Scientist: A lone tryptophan sits on a strand beside helices and loops in this site on a CENP-V/GFA domain-containing protein from Acinetobacter. The design facing it is a 63-residue minibinder.

Target: MSLEISCSCQHNKLVLNGPVIMRFICHCLICQNVYKAPYADVVVAWKNDIVATKPQTLEFKKFRMPPAVNRGLCTQCQKPVYGYLKSYVKHDLAFIPAQNFKDPSVLPKPCLHEFYHRAVSPIEDGLPKYYGYMHSMFGLSKALIKSLHSL

Starting binder: QKRKEQAIEVAIDFIFIMREYARYGNEDDDDYGDDDDEDEDDKRMFREFAEALLKALSKILRA

Co-folded model of the target and the binder:
Amino acid sequence: MSLEISCSCQHNKLVLNGPVIMRFICHCLICQNVYKAPYADVVVAWKNDIVATKPQTLEFKKFRMPPAVNRGLCTQCQKPVYGYLKSYVKHDLAFIPAQNFKDPSVLPKPCLHEFYHRAVSPIEDGLPKYYGYMHSMFGLSKALIKSLHSL
Amino acid sequence: QKRKEQAIEVAIDFIFIMREYARYGNEDDDDYGDDDDEDEDDKRMFREFAEALLKALSKILRA
Repeated sequence: MSLEISCSCQHNKLVLNGPVIMRFICHCLICQNVYKAPYADVVVAWKNDIVATKPQTLEFKKFRMPPAVNRGLCTQCQKPVYGYLKSYVKHDLAFIPAQNFKDPSVLPKPCLHEFYHRAVSPIEDGLPKYYGYMHSMFGLSKALIKSLHSL
Repeated sequence: QKRKEQAIEVAIDFIFIMREYARYGNEDDDDYGDDDDEDEDDKRMFREFAEALLKALSKILRA
């Protein structure tokens, strides 16, 4: 089943033709700045499952030295459309703002918080919360691996 | 089988990501992420562990 995705201004329209792997909340400063929000609500999928349904008007940028997500921002509204992380093996992971999905009711619940040391406010939701870069990357990888086994 | 291969791929990718952070995370972008309080000895130990694990996982993927 294809899931419809668009940026806020509708200039970029895409579909996800594959599974949602998992969803998480990121509190890092880059996400706060890029999403213009206290945190980012992020869906993870395979980049190769994303297909534009009309010519794309977005620009990919890196906001830190490696390792860095390639973040695609709409050239019209400057909001994130999706990002990707270049794989060292074969398949790039994609990071899609949950708010870009037309039907959010099909999305899984967020399963963890990344970079929680940067949280603007506490969130008391019982989910795992990872502090610092190394613990955040370990936590995310563990959740991704667990989710892939469940699919 | 496909899901095991995907999981191993993700593990390898994130080990590489963490290794890159351990090499470069203290040198750029004062505004973003790299001001963590992690001990330099912990970072070095993690880099050595990550390199050994990546080597082992790469052998499994080629097999």

Colleague: That tryptophan is the target's Trp46. The structures and outcomes here all come from a prediction model, and real binding may differ. Each variant is built on the running best and compared with it.

Scientist: Weaker or stronger: the binder with I17D, A22S and E38I?

Colleague: Weaker, by prediction. Ile17, on the binder's first helix, rests against target Pro67, Leu85, Tyr133 and Met137, whereas aspartate reaches only Pro67. A charge probably suits that greasy patch poorly, though the other mutations cloud the blame. Ser22 makes no lasting contact, and Ile38 picks up target Met134.

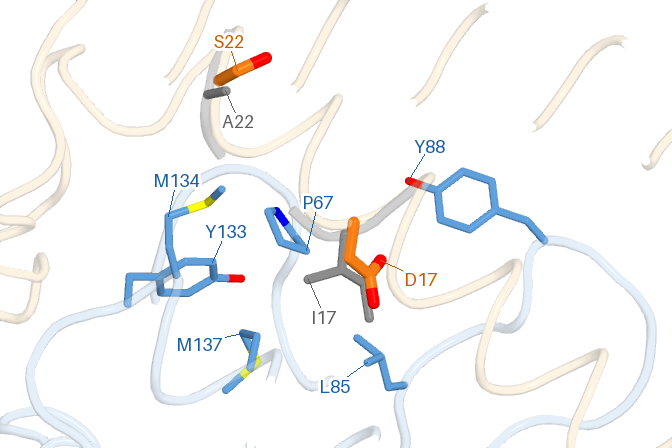
I17D and A22S near target Pro67, Leu85, Tyr133 and Met137, with old side chains gray, new ones orange and target residues blue. Each close-up shows one of several predicted models, with close polar atoms joined by dashes; the text follows the consensus of the predictions, so the two can differ.

Scientist: Do D31F and A56Y disrupt association with the target?

Colleague: No, predicted association is greatly promoted, making this the running best. On the second helix, Ala56 has no stable contact, but tyrosine lies against target Lys142 and Ile145. Its ring plausibly covers their hydrocarbon surfaces. Loop position 31 stays uninvolved, although the mutations aren't separated here.

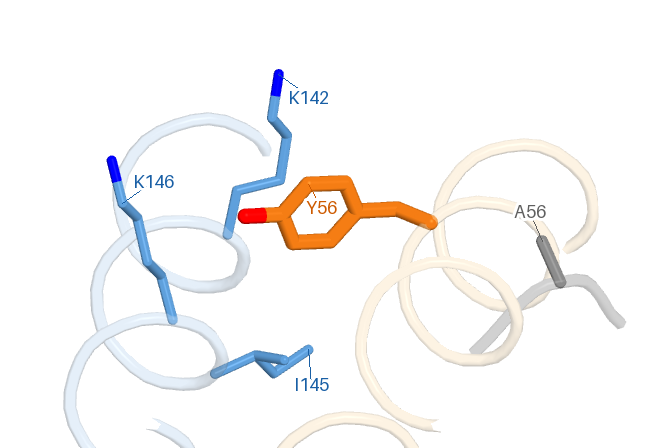
A56Y beside target Lys142, Ile145 and Lys146, with the old binder laid onto the new pose.

Scientist: Can you tell me whether binding gets worse or better with E20D, D28G and D30S?

Colleague: Worse, the model suggests. Shortening Glu20 keeps its hydrogen bond to target Tyr88 but loses its packing there and against Pro66 and Pro67. In the binder's loop, Gly28 leaves target Cys28 and Phe115, and Ser30 gives up a salt bridge to target Arg118. Any of these losses could contribute.

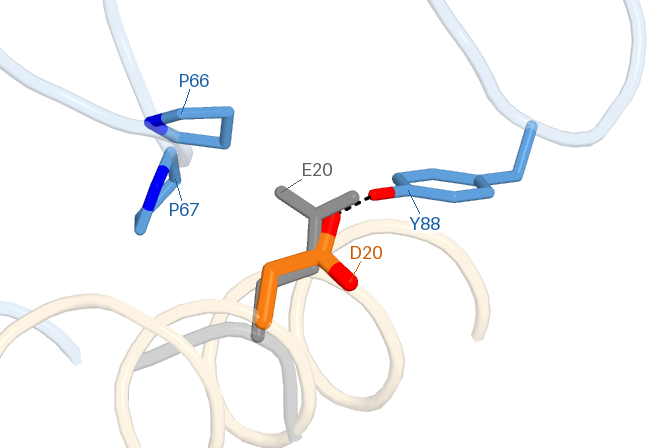
E20D near target Pro66, Pro67 and Tyr88.

Scientist: Suppose someone swapped in V10W, F49A and L53Y. Would that be an upgrade?

Colleague: No, a large predicted downgrade, with no reliable placement of the binder. Val10 normally meets target Leu144, Ile145 and Leu148, while Phe49 and Leu53 share target Phe138. Enlarging two side chains and truncating another may spoil the hydrophobic fit.

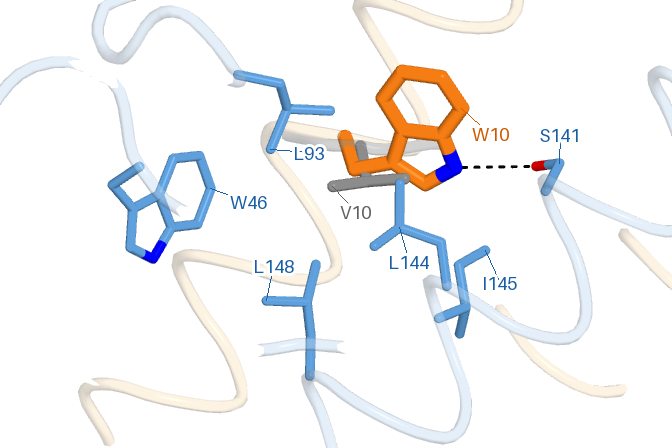
V10W among target Trp46, Leu144, Ile145 and Leu148.

Scientist: Would I12P, E20R and Y21I make the binder better?

Colleague: Probably not; it looks far worse, and the model again can't settle on a pose. Beforehand, Ile12 touches target Val89, Glu20 hydrogen-bonds to target Tyr88, and Tyr21 meets target Pro67 and Tyr133. Proline tends to break helices, so it is a suspect, alongside the charge reversal and the lost ring.

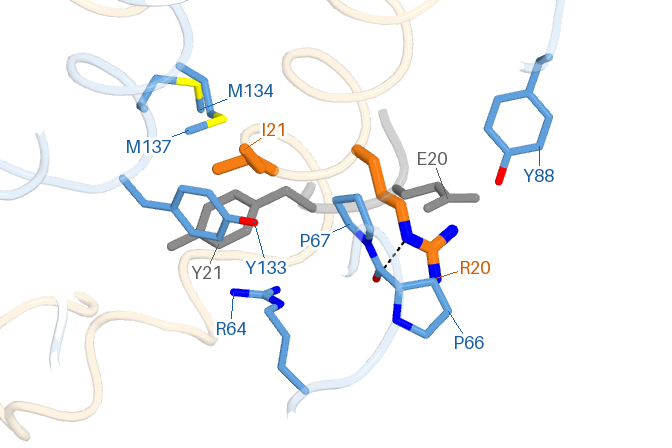
Y21I and E20R near target Pro67, Tyr88 and Tyr133.

Scientist: Quick question: do N26R and D28G make it bind better?

Colleague: No, predicted binding stays about the same, so neither is kept. Asn26 only grazes the target, and arginine finds no partner. Gly28 again loses target Cys28 and Phe115, which suggests those loop contacts are dispensable.

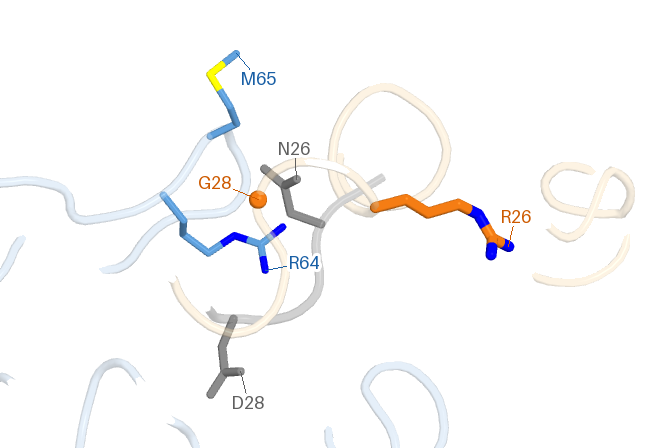
D28G and N26R near target Arg64 and Met65, with the old binder laid onto the new pose.

Scientist: Weaker or stronger with E9D, F16S and A63Q?

Colleague: Stronger in the model, and all three join the running best. The shorter Asp9 keeps target Val89 but loses the glutamate's hydrogen bonds to Ser87, Lys90 and His91. Ser16 still touches target Tyr88, and the terminal Gln63 only brushes target His149. These contacts don't explain the gain, though elsewhere Phe14 now reaches target Leu93.

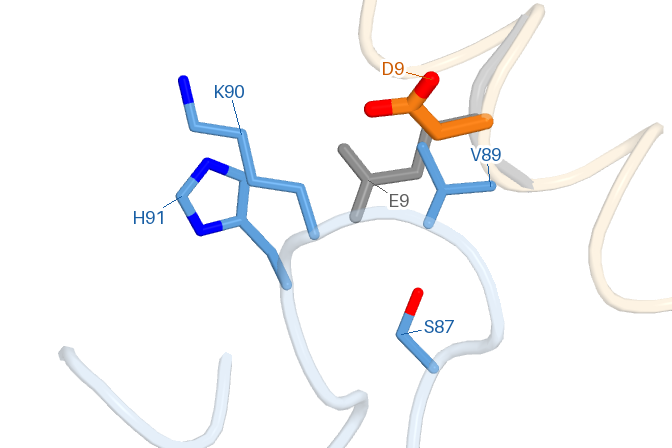
E9D beside target Ser87, Val89, Lys90 and His91.

Scientist: Do I17T and F49Y disrupt association?

Colleague: Yes, the prediction has it severely disrupted. Thr17 keeps only target Pro67, as aspartate did. Tyr49 gains a hydrogen bond to target Ser141 and retains Phe138, but leaves Met134 and His135. The new bond apparently can't repay the lost packing.

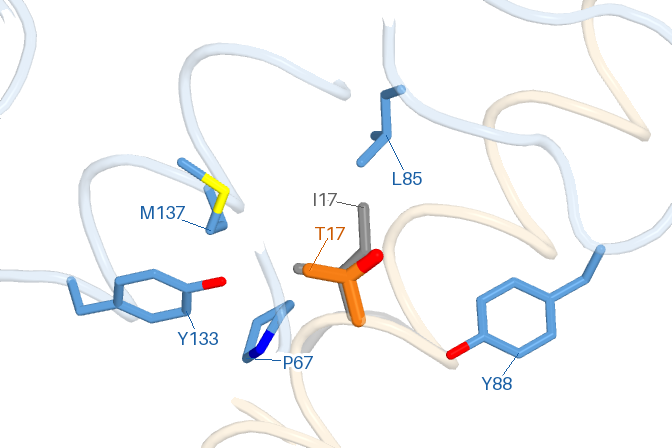
I17T near target Pro67, Leu85, Tyr133 and Met137.

Scientist: Does binding get worse or better with G25Y, D29I and L53H?

Colleague: Much worse, going by the model, and the binder moves on the target. His53 hydrogen-bonds to target Ser141 and keeps Phe138, but loses the leucine's contact with Ile145. A polar ring may fit this hydrophobic stretch badly. Loop positions 25 and 29 have little contact either way, though replacing glycine could restrict the backbone.

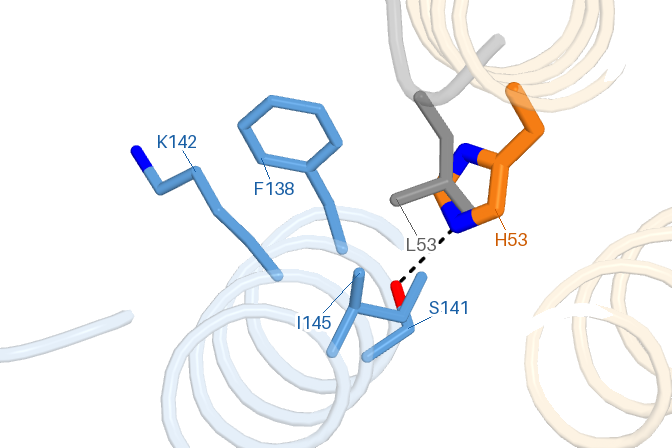
L53H among target Phe138, Ser141, Lys142 and Ile145.

Scientist: Suppose we take F14Y, D28F and L57D. An upgrade?

Colleague: No, a steep computed downgrade, with an altered pose. Like Phe14, tyrosine sits among target Met137, Leu140, Ser141 and Leu144, but it trades Leu93 for Leu85 and brings a hydroxyl into oily surroundings. Phe28 forfeits a salt bridge to target Arg64, and Asp57 lets go of target Ile145. Added polarity at 14 or 57 is a plausible cause.

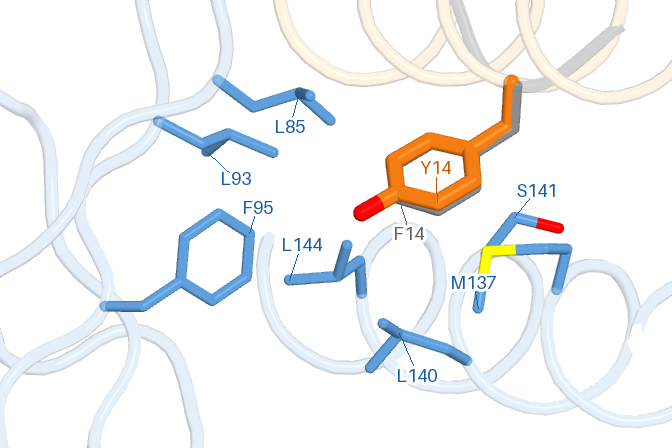
F14Y among target Leu85, Leu93, Met137, Leu140 and Leu144.

Scientist: Would A11G, E27L and I60H improve the binder?

Colleague: Probably not; the prediction is much worse, and the binder repositions. Ile60 lies against target Ile145 and His149, and histidine holds neither, which may loosen the end of the second helix. Positions 11 and 27 hardly engage the target, but glycine could destabilize the first helix.

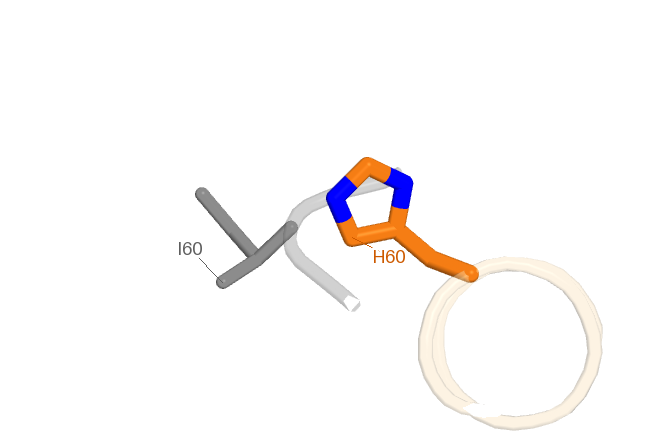
I60H, with the old binder laid onto the new pose and no target residue close enough to draw.

Scientist: Quickly, do Q6L and D13V help it bind?

Colleague: No, it is predicted to bind far worse, without a trustworthy pose. Gln6 normally contacts target Trp46 and Leu148, while Asp13 hydrogen-bonds to target Ser87 and the backbone of Tyr88 and Val89. Valine's side chain can't make those bonds, but I can't separate that from the effect of Leu6.

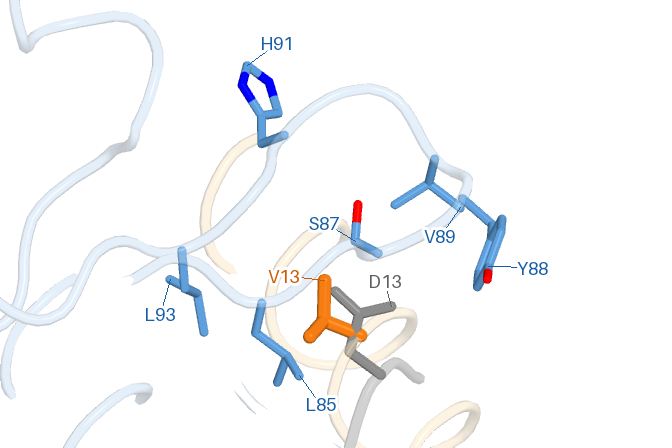
D13V near target Ser87, Tyr88, Val89 and His91.

Scientist: F14Y with I17A: weaker or stronger?

Colleague: Far weaker, as modelled. Tyr14 keeps all the phenylalanine's neighbors and adds target Leu85, while Ala17 retains only target Pro67. Aspartate, threonine and alanine at 17 all shed the same contacts, so I infer that hydrophobic bulk matters there. The hydroxyl at 14 may add its own cost.

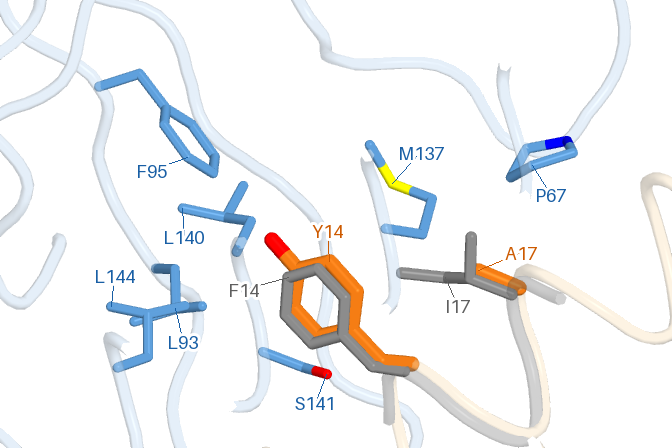
F14Y and I17A near target Pro67, Leu93, Met137, Leu140 and Leu144.

Scientist: Do A7M and F49L disrupt association?

Colleague: No, association is expected to improve, and this becomes the running best. Ala7 touches only target Ile145, whereas the longer methionine also reaches Leu148 and His149. Leu49 preserves the contacts with target Met134, His135 and Phe138, so a ring seems unnecessary there. Either mutation could supply the gain.

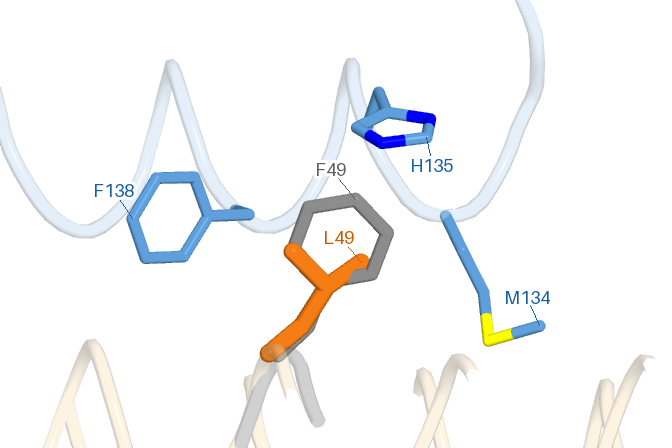
F49L beside target Met134, His135 and Phe138.

Scientist: Is binding worse or better with E5K, D9G and I60L?

Colleague: Far worse, the model says, and the pose changes. In the running best, Asp9 hydrogen-bonds to target His91 and the backbone of Lys90 and His91; glycine loses all that. Leu60 fails to hold target Ile145 and His149, so shape may matter as well as greasiness. Lys5 gives up only a faint touch on target His91.

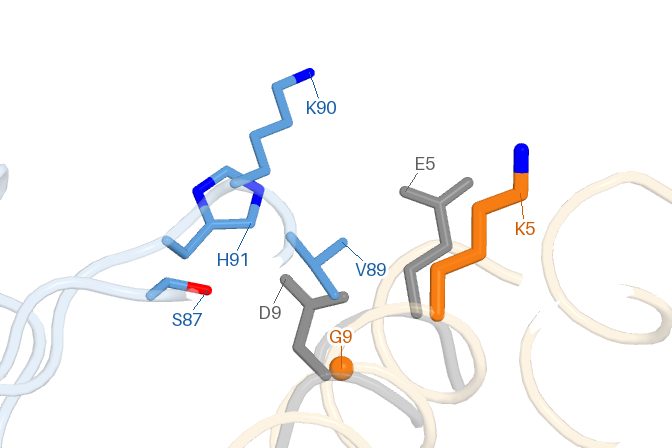
D9G and E5K near target Val89, Lys90 and His91.

Scientist: Suppose Y21F and D28G go in. Is that an upgrade?

Colleague: No, more of a wash in the prediction, and neither is kept. Phe21 meets target Tyr133 and Met134 just as tyrosine does, so the hydroxyl appears unneeded. Gly28 loses a salt bridge, now to target Arg118, at no evident cost.

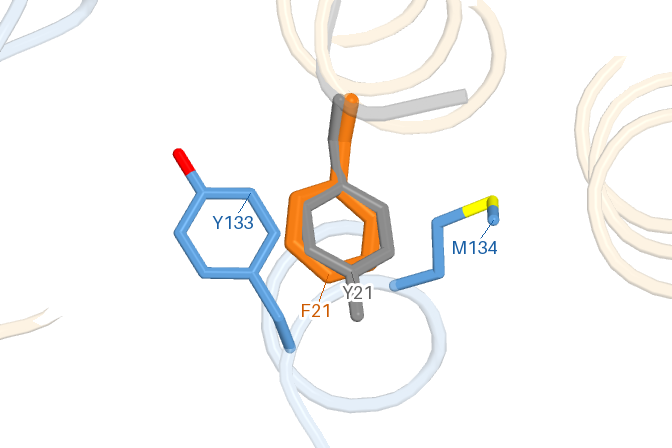
Y21F beside target Tyr133 and Met134.

Scientist: Would Q6E, D13T and E38Y make the binder better?

Colleague: Probably not; it looks unchanged in the model, so the running best stands. Glu6 adds a hydrogen bond to target Trp46 and contact with Leu148. Thr13 loses its hydrogen bonds to target Ser87 and Tyr88, and Tyr38 stays uninvolved. The gain may offset the loss, or Asp13 may matter less than its bonds suggest.

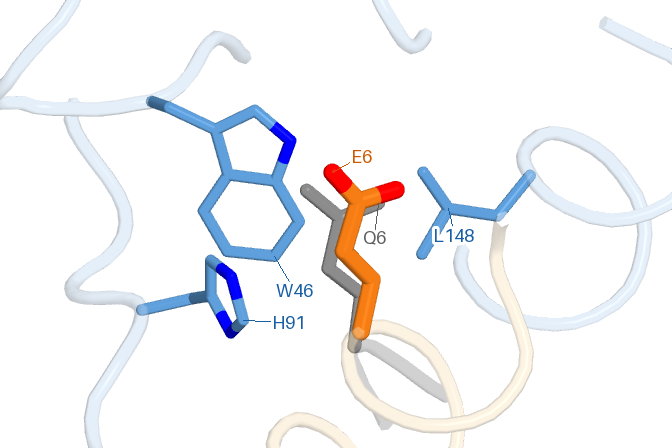
Q6E near target Trp46, His91 and Leu148.

Scientist: Quick question: do L49H and Y56A improve binding?

Colleague: No, predicted binding is worse. His49 hydrogen-bonds to target His135 and keeps Phe138 but loses Met134. Ala56 gives up target Lys142 and Ile145. That fits the earlier gain with tyrosine, although the polar histidine may share the blame.

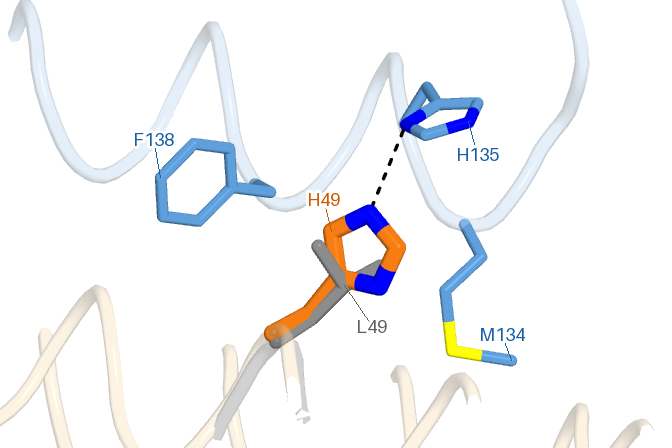
L49H beside target Met134, His135 and Phe138.

Scientist: Weaker or stronger with D13N, Y21F and I60H?

Colleague: Much weaker by prediction, with the binder displaced. Asn13 preserves the hydrogen bonds to target Ser87 and Tyr88, and Phe21 keeps its contacts, as it did when tolerated earlier. His60 again loses target Ile145 and His149, making it the likeliest cause, though the lost charge at 13 could count too.

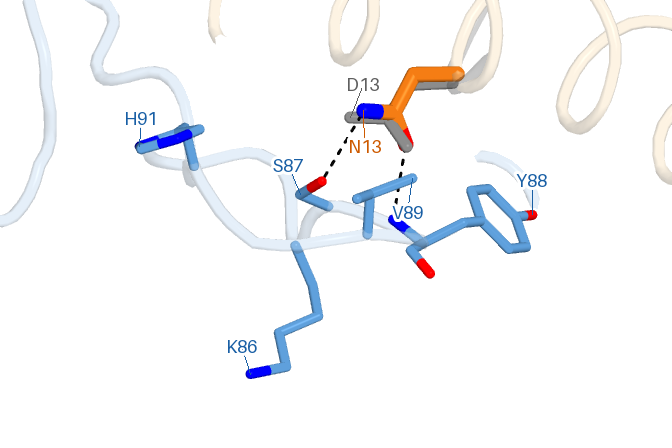
D13N near target Ser87, Tyr88, Val89 and His91.

Scientist: Which design comes out best overall?

Colleague: The one carrying A7M, E9D, F16S, D31F, F49L, A56Y and A63Q. Its predicted binding is far better than the starting binder's, and its modelled interface is confident.

Final binder: QKRKEQMIDVAIDFISIMREYARYGNEDDDFYGDDDDEDEDDKRMFRELAEALLKYLSKILRQ

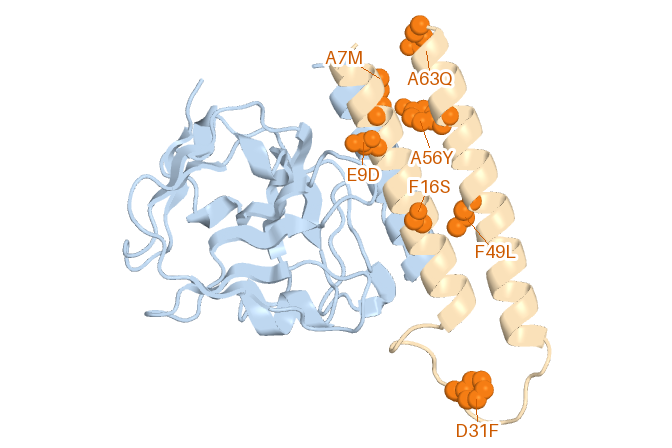
The final complex, with the target pale blue, the binder pale orange and side chains that differ from the start as orange spheres.

Scientist: So what does this target want from a binder?

Colleague: The predictions favor broad hydrophobic coverage from both helices. On the first, Phe14 and Ile17 fill the patch around target Leu85 and Met137, Met7 and Val10 meet target Ile145, and an aromatic ring at 21 covers target Tyr133 and Met134. On the second, Leu49 and Leu53 sit against target Phe138, while Tyr56, Leu57 and Ile60 gather around target Ile145.

Polar side chains suit the edge. Asp9 and Asp13 hydrogen-bond to the target loop from Ser87 to His91, though threonine at 13 is tolerated in one combination, and glutamine or glutamate at 6 can sit beside target Trp46. Contacts from the binder's own loop look less important.

Scientist: And what should a design avoid?

Colleague: Since the mutations come in groups, these are inferences. The predictions disfavor small or polar residues at 17, tyrosine at 14, polar side chains at 49, 53 and 57, replacing Ile60, and proline or glycine within the first helix. They favor keeping hydrophobic packing intact over trading it for a new hydrogen bond.